Interviewer: What surface does this minibinder cover on its target, a DUF1273 family protein from Clostridia?

Designer: An exposed strand edge, the aromatic and aliphatic side chains flanking it, and a charged rim. Both the structures and the binding outcomes here are computer predictions, not measurements.

Interviewer: The target is: MTEKRCCFAGHKDIYRDVRLQKFLYDKCEKLIIEKNVKFFWIGNYGSFDALAARTVRKLKEKYPYIKLELILPYITKSIRDYKEMFYKNYDTITIANMPEHTPVKFRILKCNQYMVDCFDYLIAYVNRSFGGAAKTLEYAKRKTKIKIFNFGSIFP

The starting binder is: MVKKEKELSNGEKLKVIADYDEKNPALIVYSSVKSPLPVETVKLTGEDGKEKVSFPFFPNGITIVKNKKLTEKELEKVAEQIAKKVDEKLK

The two are predicted to dock like this:
Amino acid sequence: MTEKRCCFAGHKDIYRDVRLQKFLYDKCEKLIIEKNVKFFWIGNYGSFDALAARTVRKLKEKYPYIKLELILPYITKSIRDYKEMFYKNYDTITIANMPEHTPVKFRILKCNQYMVDCFDYLIAYVNRSFGGAAKTLEYAKRKTKIKIFNFGSIFP
Amino acid sequence: MVKKEKELSNGEKLKVIADYDEKNPALIVYSSVKSPLPVETVKLTGEDGKEKVSFPFFPNGITIVKNKKLTEKELEKVAEQIAKKVDEKLK
Repeated sequence: MTEKRCCFAGHKDIYRDVRLQKFLYDKCEKLIIEKNVKFFWIGNYGSFDALAARTVRKLKEKYPYIKLELILPYITKSIRDYKEMFYKNYDTITIANMPEHTPVKFRILKCNQYMVDCFDYLIAYVNRSFGGAAKTLEYAKRKTKIKIFNFGSIFP
Repeated sequence: MVKKEKELSNGEKLKVIADYDEKNPALIVYSSVKSPLPVETVKLTGEDGKEKVSFPFFPNGITIVKNKKLTEKELEKVAEQIAKKVDEKLK
């Protein structure tokens, strides 16, 4: 069975909700067990990404073969200054370079579209029509192969 | 450090540099392709059938994979597999 890949997209500022934590854990666990998801891609972009990363790390205690990957559209000062912390927290760190002279906001957008094009599952937290996560979700909805689970329609 | 350079079927040059971080054991892969290509999973499997390396490869970027130290021969195999997979995607 081919190992599957799951990515995340969510608003950088989310309301704290313990039900979201449980639903996220349960959905990720179901993908691991039932859909053979091995790779979880996580950006470093706000509180939903942080929640997703913590969730996957907790699941790694139970399923040590799954991989947590950090993907960034450019090298940040924090990566250079605190790389031991990033090595401790992730199995893989990828800096996805875009063509030279690509403006930063387009690098982030293109990186997210590229991930959507290449991944099997998207877990989203989008509850408003604007922002980078909303653009990523809209792009994903126009694709036929990625499966989408948007918790933003359930939580405020 | 292992370097591979290959001219792709679309005329672009692929440069793959694979190296190892001694302080924080990790495979470090740099590759440079300007054309957008799909993400590929790169795997190195031992003769016992067990996975030694597995990561999603981005054709234009730097990938740092936490991993036990790889030998120079193993780094060469990773770089060669990447170059082969990239060129196959351009067919």

How do they meet?

Designer: Binder residues N60, I62, I64 and K66 pair backbone to backbone with target N97, I95, I93 and D91. Nearby, binder P56 rests on target F39, and binder F58 against target Y114.

Interviewer: Before I order the binder mutant A26L/I62L, does it hurt binding?

Designer: No, it's predicted to be essentially neutral. Binder L26 reaches target K83, F86 and Y87, and L62 keeps the backbone pairing, but binder K66 loses target D91. Gains and losses may cancel, and the start remains the running best.

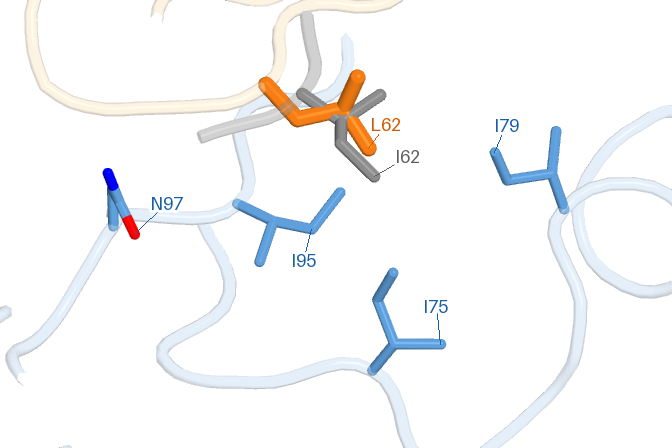
Binder swap I62L near target I75, I79 and I95, with the old side chain gray, the new one orange and target residues blue. Only one of the repeated predictions is pictured each time, with dashes for its possible hydrogen bonds; some don't hold up in repeat predictions, and the text doesn't count them.

Interviewer: Is E51K/G61L likely to reinforce the interaction?

Designer: No, it's likely to undermine it severely. No reliable bound arrangement emerges, so contacts can't say why. Reversing the charge that pairs with target K38 could hurt, as could replacing a glycine beside the target's strand.

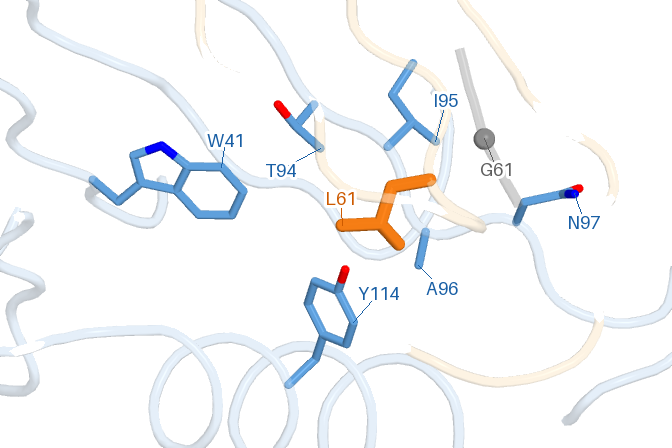
G61L beside target I95, A96 and N97.

Interviewer: Does E40Q/P56L weaken the interaction?

Designer: No, the predicted interaction tightens greatly, making this the running best. Where proline meets only target F39, leucine also reaches R5, W41, E69 and F119. Its backbone hydrogen-bonds to E69, plausibly through the amide hydrogen that proline lacks. Binder Q40 merely grazes target R5, though the two swaps aren't separated.

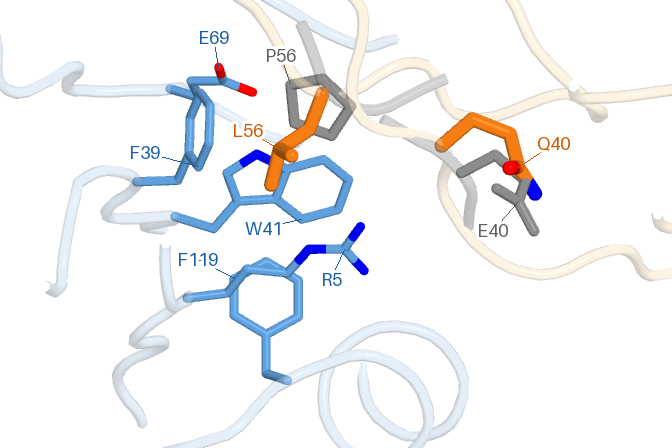
P56L and E40Q with target R5, F39, W41, E69 and F119.

Interviewer: Assess whether L56Y/F58W damages binding.

Designer: It does; predicted binding suffers badly. The tyrosine loses target E69 and F119, including the backbone bond. The tryptophan trades target W41 and M98 for I71 and C111. Larger rings may fit poorly here.

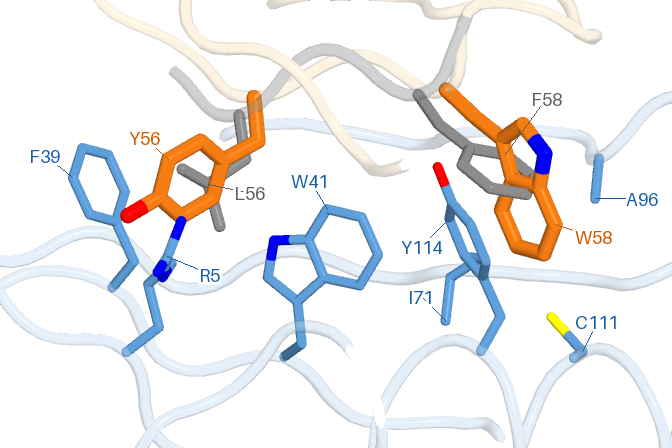
F58W and L56Y among target F39, W41, I71 and Y114.

Interviewer: Would ordering L37I/F58I cost me binding?

Designer: No, it's predicted to help, and both swaps join the running best. Binder I37 makes a backbone hydrogen bond to target Y114, while binder I58 keeps target W41, T94, A96 and Y114. The smaller side chain at 58 may let its neighbours settle closer, but either swap could be responsible.

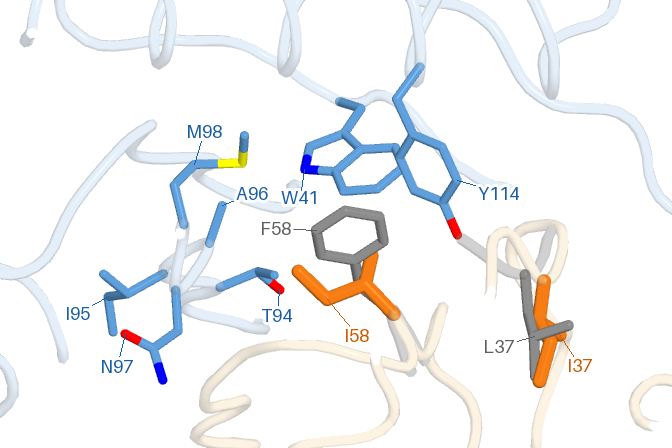
F58I and L37I with target W41, T94, A96 and Y114.

Interviewer: Should N24L/L56Y reinforce the interaction?

Designer: No, it's expected to undermine it heavily. Binder residue 24 shifts from target K83 and Y87 to I79 and R80. Tyrosine again loses target E69 and F119, which strengthens the suspicion that it doesn't suit position 56.

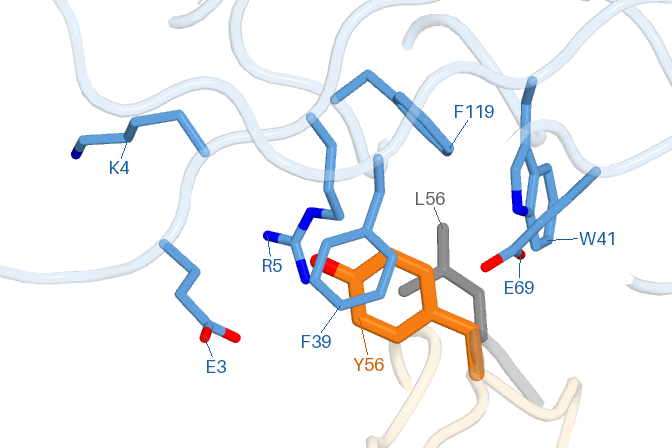
L56Y with target R5, F39, W41, E69 and F119.

Interviewer: Does K43A/S54E weaken the interaction?

Designer: Yes, sharply, in the prediction. Alanine removes the binder's salt bridge to target E3. The new glutamate pairs with target K38 but also sits near E3, where repulsion may go uncompensated.

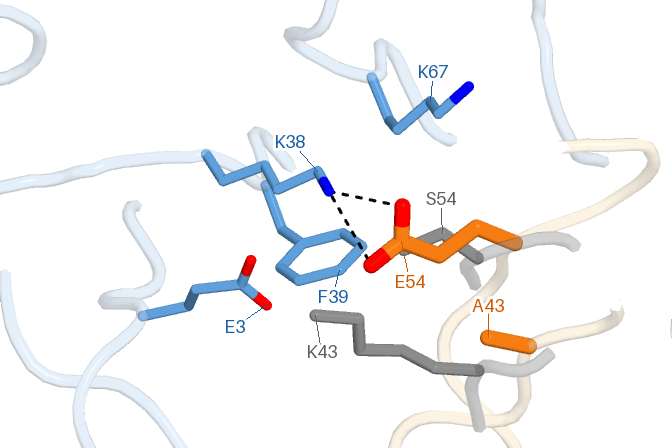
S54E and K43A near target E3, K38 and F39.

Interviewer: Assess whether S54E/I62L damages binding.

Designer: It doesn't; modelled binding is stable, and the running best stands. Leucine keeps the backbone pairing but loses target I75. The glutamate makes the same contacts as before, which points toward K43A, alone or in combination, in the previous mutant. Yet the bridge to target E3 disappears here too, so its loss alone can't explain that drop.

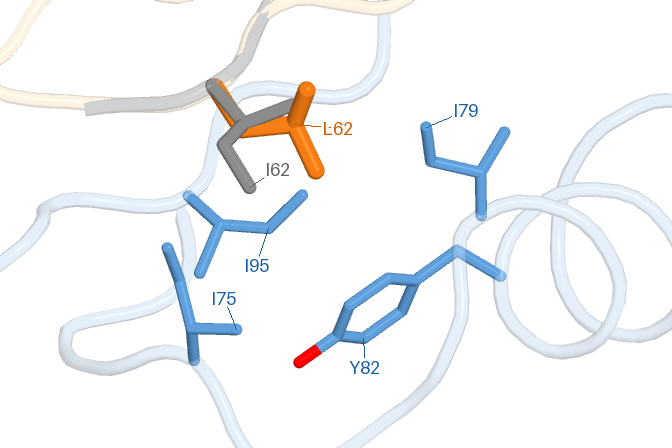
I62L among target I75, I79, Y82 and I95.

Interviewer: Before Q40G/I58S goes on the order sheet, does it hurt?

Designer: Yes, predicted binding suffers greatly. Serine gives up target W41, A96 and Y114 and only brushes T94, probably leaving that hydrophobic patch poorly covered. Glycine may also loosen the binder's strand.

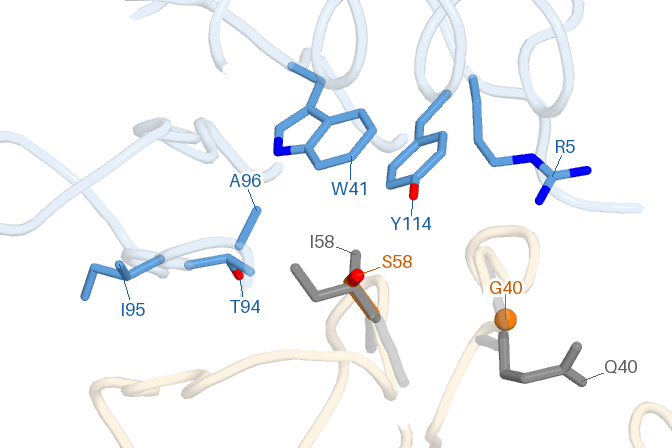
I58S and Q40G with target R5, W41, T94 and Y114.

Interviewer: Is P38F/K43Y likely to strengthen the interaction?

Designer: No, it's expected to weaken it. Phenylalanine finds little to touch beyond the edge of target C118. Tyrosine replaces the salt bridge to target E3 with a hydrogen bond and packing, while the binder loses distant bonds to target K83 and Y87.

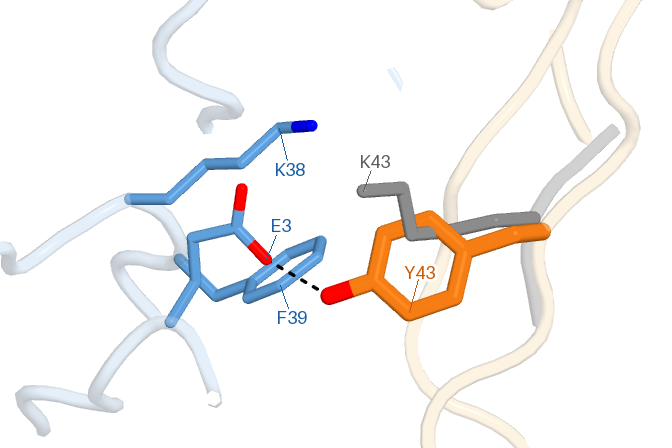
K43Y beside target E3, K38 and F39.

Interviewer: Does K23R/Y30W loosen the complex?

Designer: No, the predicted interaction is essentially unaffected, and neither swap is kept. Both positions only skim the target before and after, which probably explains the tolerance.

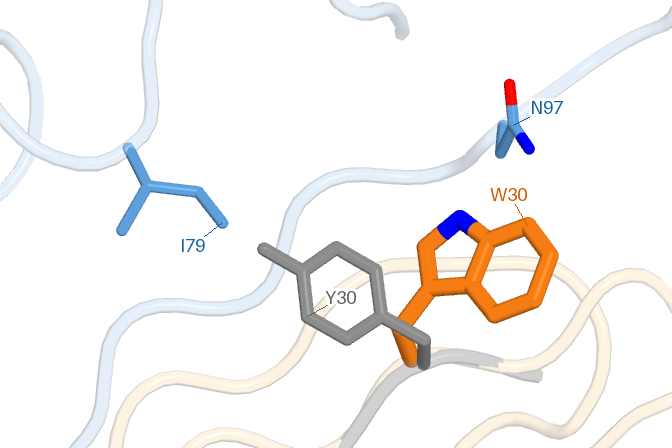
Y30W with target I79 and N97.

Interviewer: Assess whether I58L/T63V does damage.

Designer: It does; computed binding suffers severely. There is no dependable bound structure to explain it. Leucine branches differently from isoleucine and might fit poorly against target W41 and Y114, but valine also removes a hydroxyl from the binder's pairing strand.

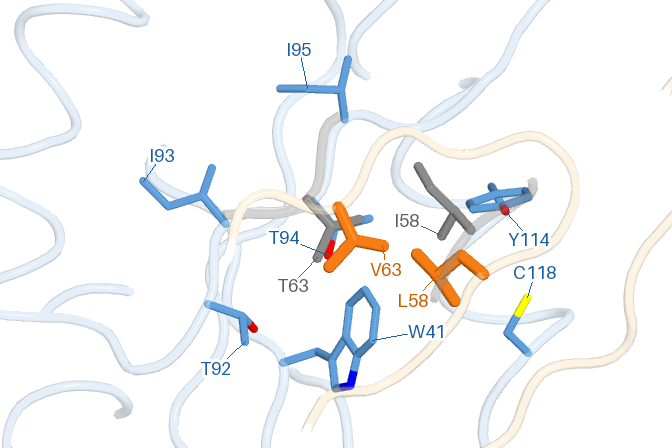
I58L and T63V with target W41, T92, T94 and Y114.

Interviewer: If I order Q40E/E51I, do I lose binding?

Designer: No, it's predicted to be about neutral, so the running best stays. Isoleucine drops salt bridges to target K38 and K67, perhaps offset by removing a negative charge near target E3. Restoring binder E40 without apparent cost suggests that P56L drives the earlier gain.

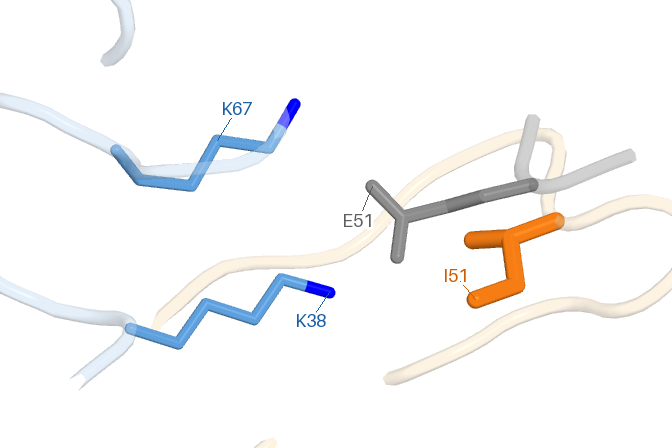
E51I near target K38 and K67.

Interviewer: Is the interaction likely to be reinforced by V39W/T41W?

Designer: No, the prediction is much weaker binding. Binder V39 nestles among target R5, W41, Y114 and C118, with backbone bonds to R5 and Y114. Tryptophan there loses both bonds, and the one at 41 loses threonine's hydrogen bond to target R5. The bulk seems to displace a close fit.

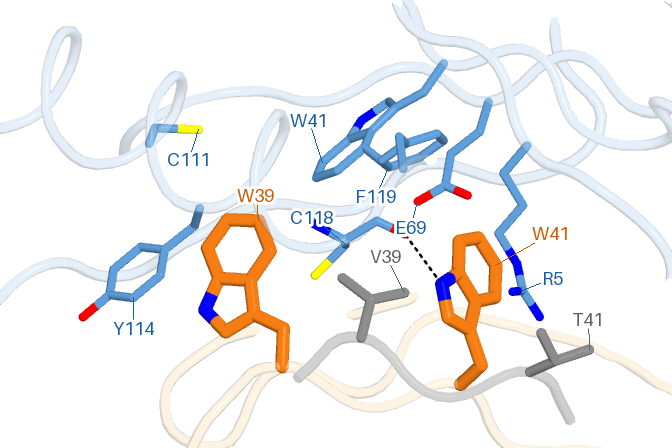
V39W and T41W among target R5, W41, Y114, C118 and F119.

Interviewer: Does I58V/P59R weaken the interaction?

Designer: Yes, it's predicted to weaken greatly. Valine, just one carbon smaller, keeps target T94 and A96 but loses W41 and Y114. Arginine hardly engages target N97 and P99, and removing proline may make the binder's loop less rigid.

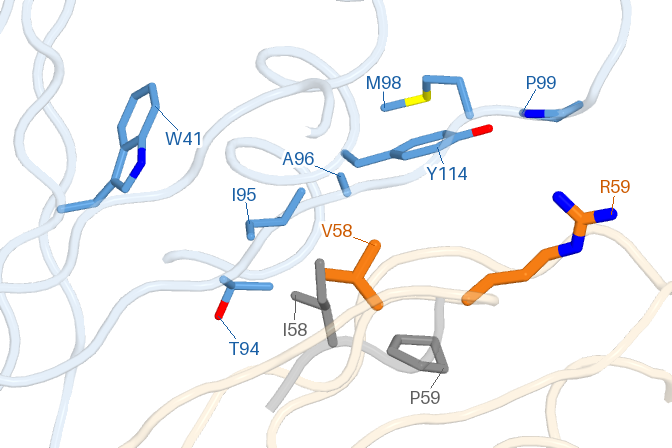
I58V and P59R with target W41, T94, A96, P99 and Y114.

Interviewer: Assess whether K23R/K66G harms binding.

Designer: It does; expected binding falls. Glycine keeps the backbone pairing with target D91 but loses lysine's hydrogen bonds to the backbone of target Y87 and K88. Since K23R is tolerated alongside Y30W, K66G is the likelier cause.

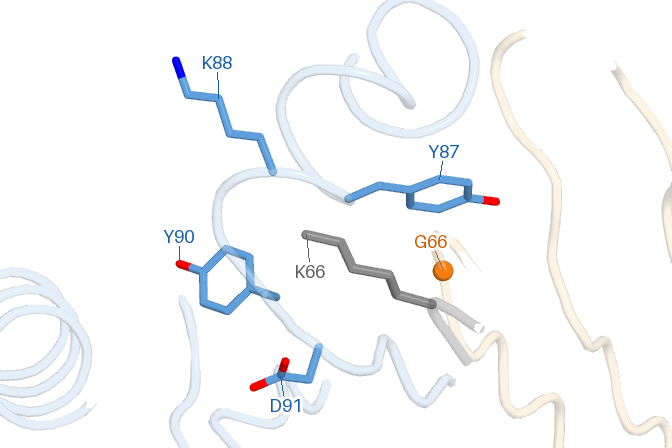
K66G beside target Y87, K88 and D91.

Interviewer: Before I order F55H/K66F, does it hurt binding?

Designer: Yes, badly, by prediction. Binder F66 touches more of the target, including F86, Y90 and I93, but its ring can't supply lysine's hydrogen bonds. Binder H55 settles against target K67, and losing the phenylalanine there may contribute too.

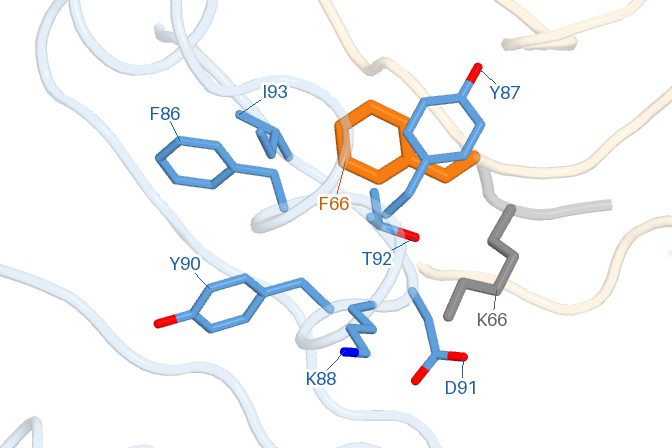
K66F with target F86, Y87, Y90 and I93.

Interviewer: Might P25M/K66Q reinforce the interaction?

Designer: No, it's predicted to undermine it. Binder residue 25 loses its backbone bond to target Y87. Glutamine, although polar, doesn't reproduce lysine's bonds to target Y87 and K88, perhaps because it is shorter and uncharged.

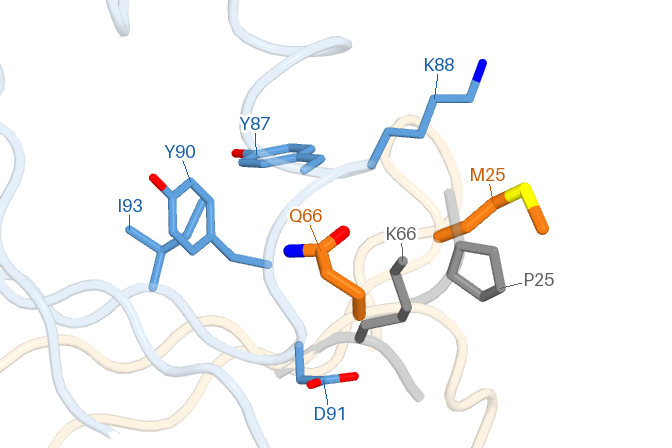
K66Q and P25M near target Y87, K88 and D91.

Interviewer: Which design comes out best overall?

Designer: The one carrying L37I/E40Q/P56L/F58I, with a confidently modelled interface and far better predicted binding than the start.

Its sequence is: MVKKEKELSNGEKLKVIADYDEKNPALIVYSSVKSPIPVQTVKLTGEDGKEKVSFLFIPNGITIVKNKKLTEKELEKVAEQIAKKVDEKLK

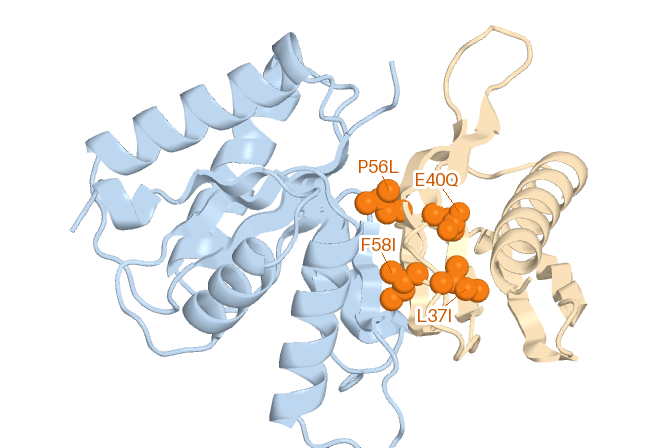
The final complex, with the target pale blue, the binder pale orange and side chains that differ from the start as orange spheres.

Interviewer: So what does this target want from a binder?

Designer: The predictions favor a strand, binder residues 60 to 66, paired along target D91 to N97, with medium-sized aliphatic side chains beside it. That means leucine at 56 against target F39, W41 and F119, with its backbone bonded to E69, and isoleucine at 58 reaching target W41 and Y114. They also favor keeping the binder's compact V39 and T41 near target R5, its K43 at the charged rim, and its K66 bonding to the target's backbone.

Binder positions 23, 30 and 51 look more forgiving. Because the swaps come in pairs, single-position preferences are inferences, but the predictions argue against tryptophans at 39 and 41, tyrosine at 56, shrinking or rebranching I58, and trading K66's hydrogen bonds for extra hydrophobic contact.